# A nanobody against an Asgard manganese transport regulator

The surface this nanobody covered on the Asgard group manganese transport regulator was a patchwork of helices and loops, with aromatic and aliphatic side chains lying among charged ones.

Target sequence: MSKVTPAEEEYLETFFWFYEYGNRHVKTNQIAEMMNVDPGTVTSMLKKLAKKELIDYKPYYGAQLTAKGEKVAVKVVRKHRLSESFLEWLGLPWSKIHEEACKWEHILTDEIAAMIEERIKPIKTPYGALIPKRDGSTPIIPESKPLALYHAGQIIEITEIIERAIARHFSQEATLQEIYEELEEKGLKPEQQLEIIAIKEREGVKIEKWSLLYDRDMTLKNSKGKKIDIPYYLVNMILAKEVQ

Starting nanobody: QVQLQESGGGTVQPGGSLKLSCSAAPESFSRLALMGWFRQAPGQEREFVAGINLESGSTYYADSVKGRFTISRDNAMNAVYLQMNSVKAEDTAVYYCAALDLYALIVYGGGDEYWGQGTQVTVSS

Numbering is sequential along each chain, not by an antibody scheme. Initially, CDR1 and framework residues lay against the target's Ile207 to Tyr214 stretch, CDR2 reached target Leu149 and Glu201, and CDR3 extended from target Trp210 to Tyr21. All structures were computed, and each change's effect was inferred from the modelled interface rather than measured. Each mutant was made from, and compared with, the best design so far, called the baseline.

## The binding loops around target Leu149

The first mutant combined Glu55 to His with Gly110 to Glu. Glu55 had rested against target Leu149 and His151, while Gly110 had no consistent partner. This mutant was predicted to bind more avidly than the baseline, and both changes were kept. His55 hydrogen-bonded to target Lys145, Glu110 only grazed target Asn29, and the nanobody shifted, giving up its hydrogen bonds to target Glu201. The histidine seemed the likelier contributor, but neither change was tested alone.

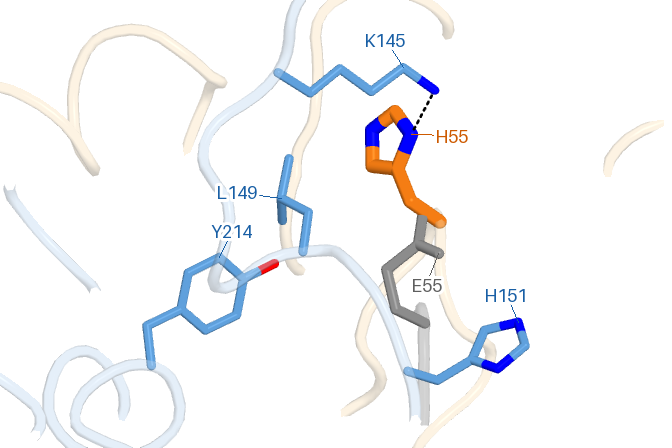
Glu55 to His, with the old side chain gray, the new one orange, and target Lys145, Leu149, His151 and Tyr214 blue. The close-ups each come from a single predicted structure, whose polar contacts are dashed; only those that persist from model to model count as bonds in the text.

Next came Leu34 to Phe with Tyr103 to Gly. Leu34 had touched target Trp210, Leu213 and Tyr214, and Tyr103 now leaned on target Tyr21. Together, the changes had essentially no effect on predicted binding and were not kept. In a shifted pose, Phe34 retained the leucine's partners and added target Leu149, while Gly103 scarcely reached Tyr21. A gain may have offset a loss.

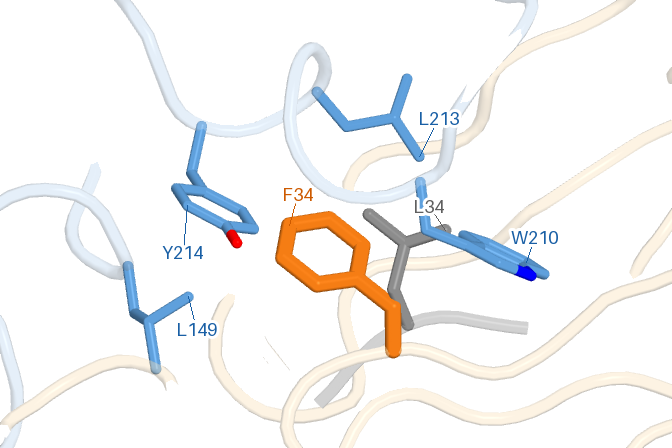
Leu34 to Phe, beside target Leu149, Trp210, Leu213 and Tyr214.

Leu102 to Asn and Tyr103 to Val replaced a leucine that brushed target Pro146 and Leu149 and the ring lying on target Tyr21. Affinity was estimated to be far lower than the baseline's. No reliable pose emerged, so the contacts offered no explanation.

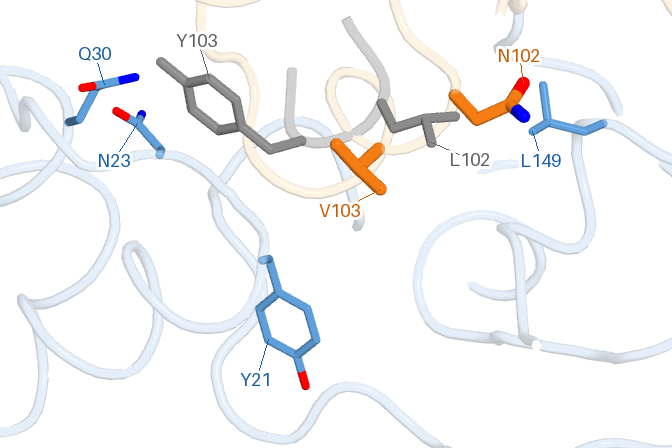
Leu102 to Asn and Tyr103 to Val, near target Tyr21, Asn23 and Leu149.

Leu105 to Val shortened a CDR3 side chain that touched target Tyr214. The mutant was expected to bind more tightly than the baseline, and replaced it. Val105 held on to Tyr214 and also met target Pro146 and Asn236, suggesting that a compact, beta-branched side chain fitted this spot more snugly.

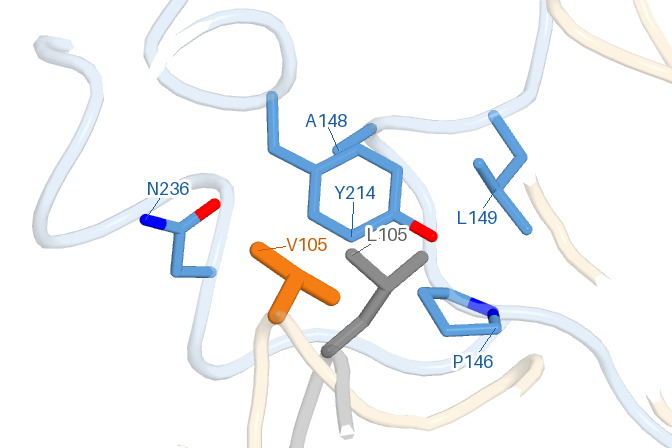
Leu105 to Val, among target Pro146, Tyr214 and Asn236.

## CDR2 and CDR3 around target Leu213

Tyr60 to Ser was paired with Ala99 to Phe. Tyr60 had lain against target Leu213 and hydrogen-bonded to Arg216, while Ala99 just reached target Trp210. The pair severely impaired predicted binding and was dropped. The nanobody could not be placed with confidence, leaving lost packing at 60 and crowding at 99 as untested explanations.

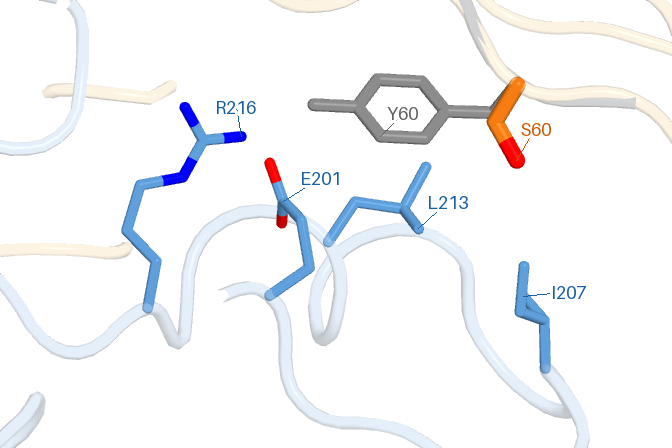
Tyr60 to Ser, overlaid on the earlier pose, with target Ile207, Leu213 and Arg216.

Tyr60 to Leu altered the same tyrosine, alongside Ile106 to Pro, whose isoleucine had contacted target Ile162 and Leu239. Estimated affinity was higher than the baseline's, and both changes were carried forward. Leu60 nestled against target Ile207, Trp210 and Leu213, a greasy patch suited to an aliphatic side chain. Pro106 met target Tyr214 and Asn236, and its backbone hydrogen-bonded to that of target Ile166. Better packing, a stiffer loop or both could have been responsible.

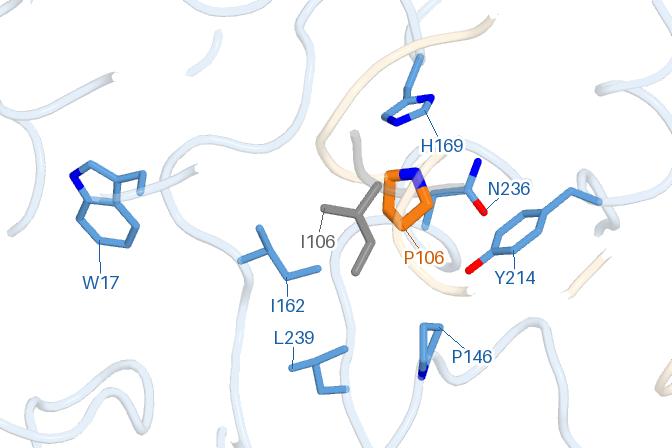
Ile106 to Pro, with target Ile162, Tyr214, Asn236 and Leu239.

## Polar contacts and the target's Tyr21 patch

Glu110 to Thr changed a residue that by now formed a salt bridge with target Lys209 and a hydrogen bond to Ser211. The mutant was predicted to bind far less avidly than the baseline. The pose moved, Thr110 bonded through its backbone to target Gln30, and binder Phe48 left target Trp210. The glutamate had probably anchored this particular arrangement of the loop.

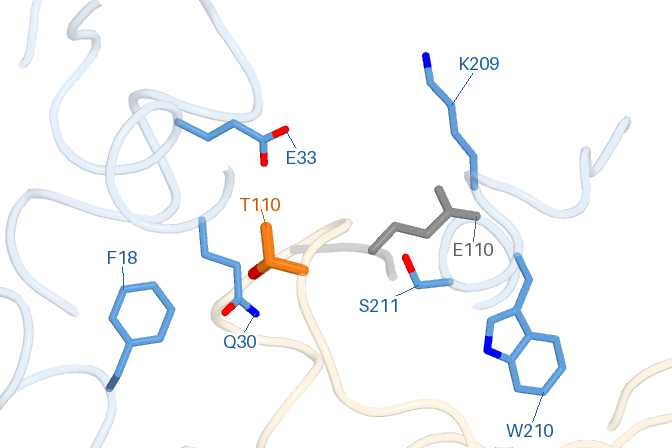
Glu110 to Thr, with target Gln30, Lys209 and Ser211.

Tyr103 to Asn removed a ring that, in this baseline, touched target Tyr21, Pro146 and Leu239 and hydrogen-bonded to the backbone of Ser144. The change greatly weakened modelled binding. Asn103 kept only Tyr21, presumably being too short to span the surface the tyrosine had covered.

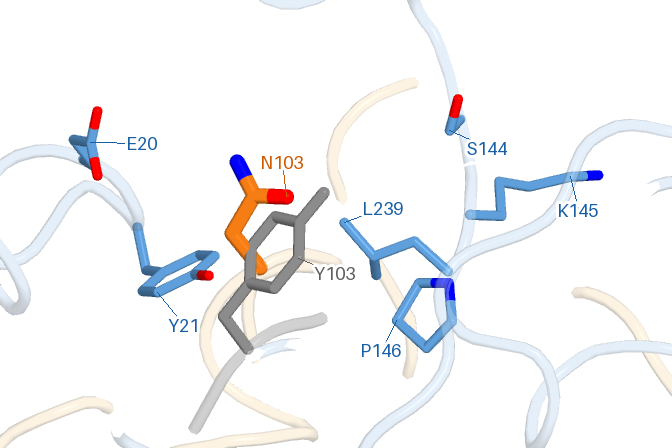
Tyr103 to Asn, with target Tyr21, Ser144, Pro146 and Leu239.

Tyr103 to Leu with Glu110 to Thr gave up that same ring and the bridge to target Lys209 together. Affinity was estimated to be lower than that of the baseline, which stayed. Leu103 reached only target Tyr21, and Thr110 skimmed target Phe18 and Gln30. The loss was milder than with Thr110 alone, perhaps because binder Leu100 and Leu102 found new packing, a reminder that effects need not add up.

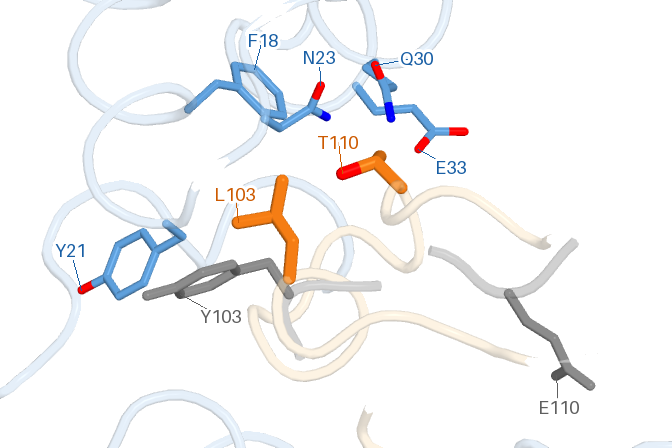
Tyr103 to Leu and Glu110 to Thr near target Phe18, Tyr21 and Gln30, with the old binder overlaid on the new pose.

Asn53 to Lys came with Asp112 to Asn. Asn53 had hydrogen-bonded to the backbone of target Leu213, and Asp112 had formed a salt bridge with target Lys27. The mutant was expected to bind much more weakly than the baseline. It gave no trustworthy pose; losing either polar contact, or making the binder more positive, might have been the cause.

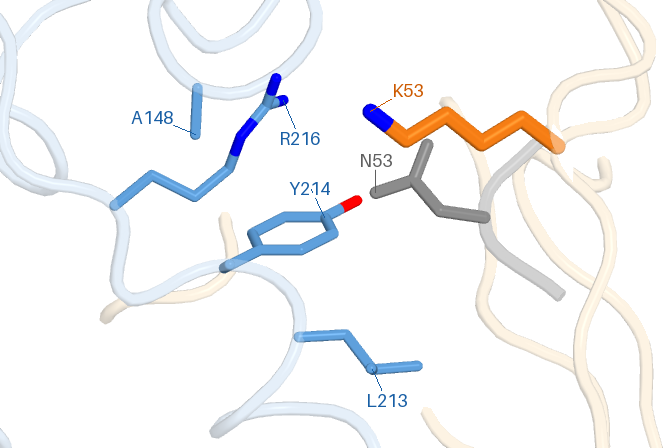
Asn53 to Lys, near target Leu213, Tyr214 and Arg216.

## The CDR3 tip around target Pro146

Val107 to Pro was combined with Glu110 to Gly. Val107 had touched target Phe18, Tyr21 and Ile162, and Glu110 still paired with target Lys209. These changes improved predicted binding and entered the baseline. The nanobody shifted, seating Pro107 against target Pro146, Ile162 and the stretch from Asn236 to Leu239, while the Gly110 backbone hydrogen-bonded to target Asn23 and Gln30. The salt bridge was therefore dispensable here. Proline's packing or glycine's flexibility may have allowed a fit that the threonine mutants lacked, but their shares could not be separated.

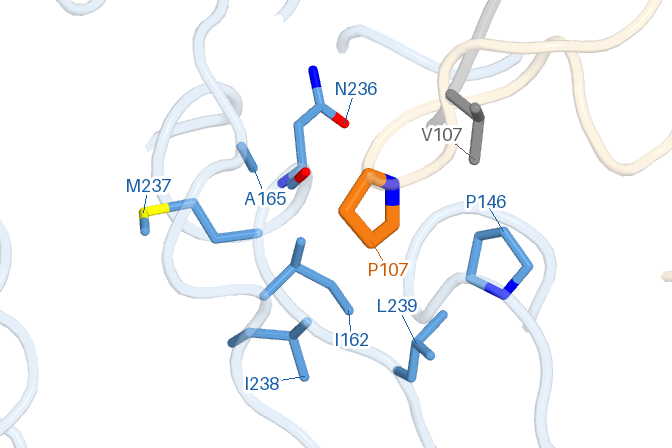
Val107 to Pro near target Pro146, Ile162, Asn236 and Leu239, with the old binder overlaid on the new pose.

Leu102 to Ile and Tyr103 to Asn followed. Leu102 had only grazed target Lys145, Pro146 and Leu149, and Tyr103 now touched just target Tyr21. Estimated affinity was close to the baseline's, and neither change was adopted. Ile102 settled against Pro146 and Leu149, while Asn103 bonded to the Tyr21 backbone and touched target Asn23. Asparagine, so costly earlier, may have been tolerated because the tyrosine now did less, or because Ile102 compensated.

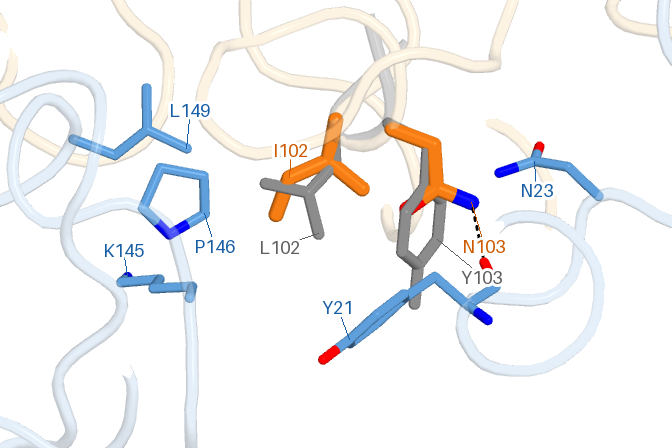
Leu102 to Ile and Tyr103 to Asn, with target Tyr21, Asn23, Pro146 and Leu149.

Tyr108 to Gly removed a side chain lying against target Tyr21, Pro146 and Leu239. The mutant was predicted to bind less avidly than the baseline. Gly108 made only glancing contacts, so lost aromatic packing, and perhaps a floppier loop, probably explained the decline.

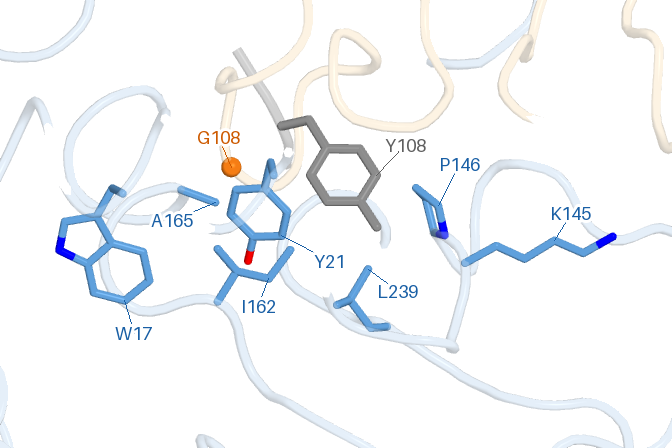
Tyr108 to Gly, with target Tyr21, Pro146 and Leu239.

## CDR1 and CDR2 around target Trp210

Leu34 to Lys accompanied Ser56 to Tyr. Leu34 had sat against target Trp210, Leu213 and Tyr214, and Ser56 against target His151. The pair sharply impaired computed binding. Lys34 kept only Trp210 and lay near the like charge of target Arg216, while Tyr56 moved onto target Tyr150 and Gln154. Binder His55 also lost its hydrogen bond to target Lys145. A positive charge in a hydrophobic patch was a plausible cause, although the tyrosine may have contributed.

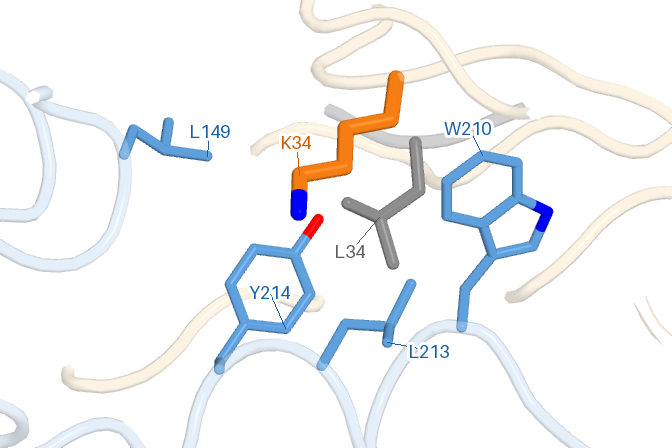
Leu34 to Lys, beside target Trp210, Leu213 and Tyr214.

Leu60 to Val and Tyr103 to Val trimmed the leucine touching target Ile207, Leu212 and Leu213 and the ring on target Tyr21. Affinity was estimated to fall below the baseline's. Val60 no longer reached Leu212, Val103 hardly met Tyr21, and binder Gly110 lost its backbone hydrogen bonds to the target. Either valine may have been too short for its site.

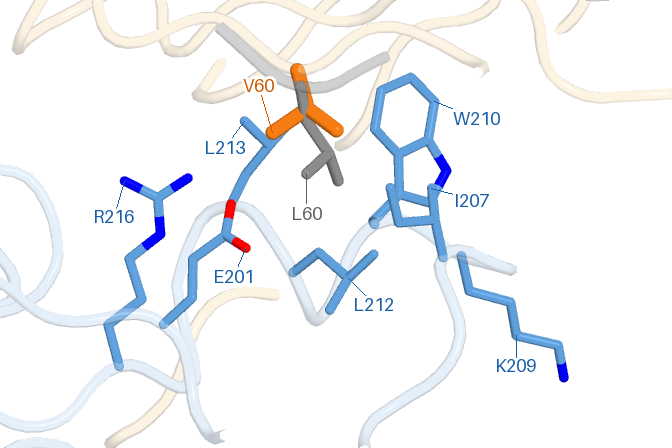
Leu60 to Val, with target Ile207, Leu212 and Leu213.

## The whole interface

The best design carried Glu55 to His, Tyr60 to Leu, Leu105 to Val, Ile106 to Pro and Val107 to Pro, with position 110 back at glycine. Its interface was confidently modelled, and it was predicted to bind far better than the starting nanobody.

Final nanobody: QVQLQESGGGTVQPGGSLKLSCSAAPESFSRLALMGWFRQAPGQEREFVAGINLHSGSTLYADSVKGRFTISRDNAMNAVYLQMNSVKAEDTAVYYCAALDLYAVPPYGGGDEYWGQGTQVTVSS

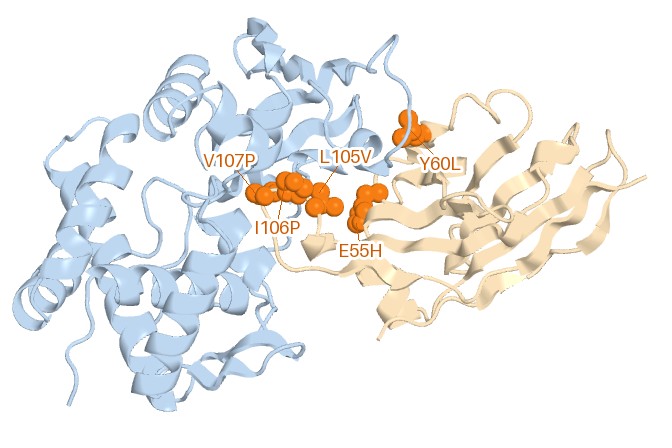
The final complex, with the target pale blue, the binder pale orange, and side chains that differ from the start as orange spheres.

The predictions favored hydrophobic cover over two parts of this target. Around target Ile207, Trp210 and Leu213, it came from binder Leu34 and Leu60, supported by the unvaried Phe38, Phe48 and Leu100. Around target Pro146, Tyr214 and Leu239, it came from a compact CDR3 tip of Val105, Pro106 and Pro107, followed by an aromatic ring at 108. Single changes supported Val105 and Tyr108 directly, whereas each proline arrived with another change. The favored polar contacts joined binder His55 to target Lys145, binder Asp112 to target Lys27, and the binder's Gly110 backbone to target Asn23 and Gln30.

The predictions argued against stripping the ring from 108, and against combinations that put lysine at 34 or 53, asparagine at 102 or 112, a bulky ring at 99, or a side chain smaller than leucine at 60. At 103 and 110 the preference depended on context: replacing a well-engaged tyrosine or glutamate alone was costly, and their loss was tolerated only alongside another change and in a different pose.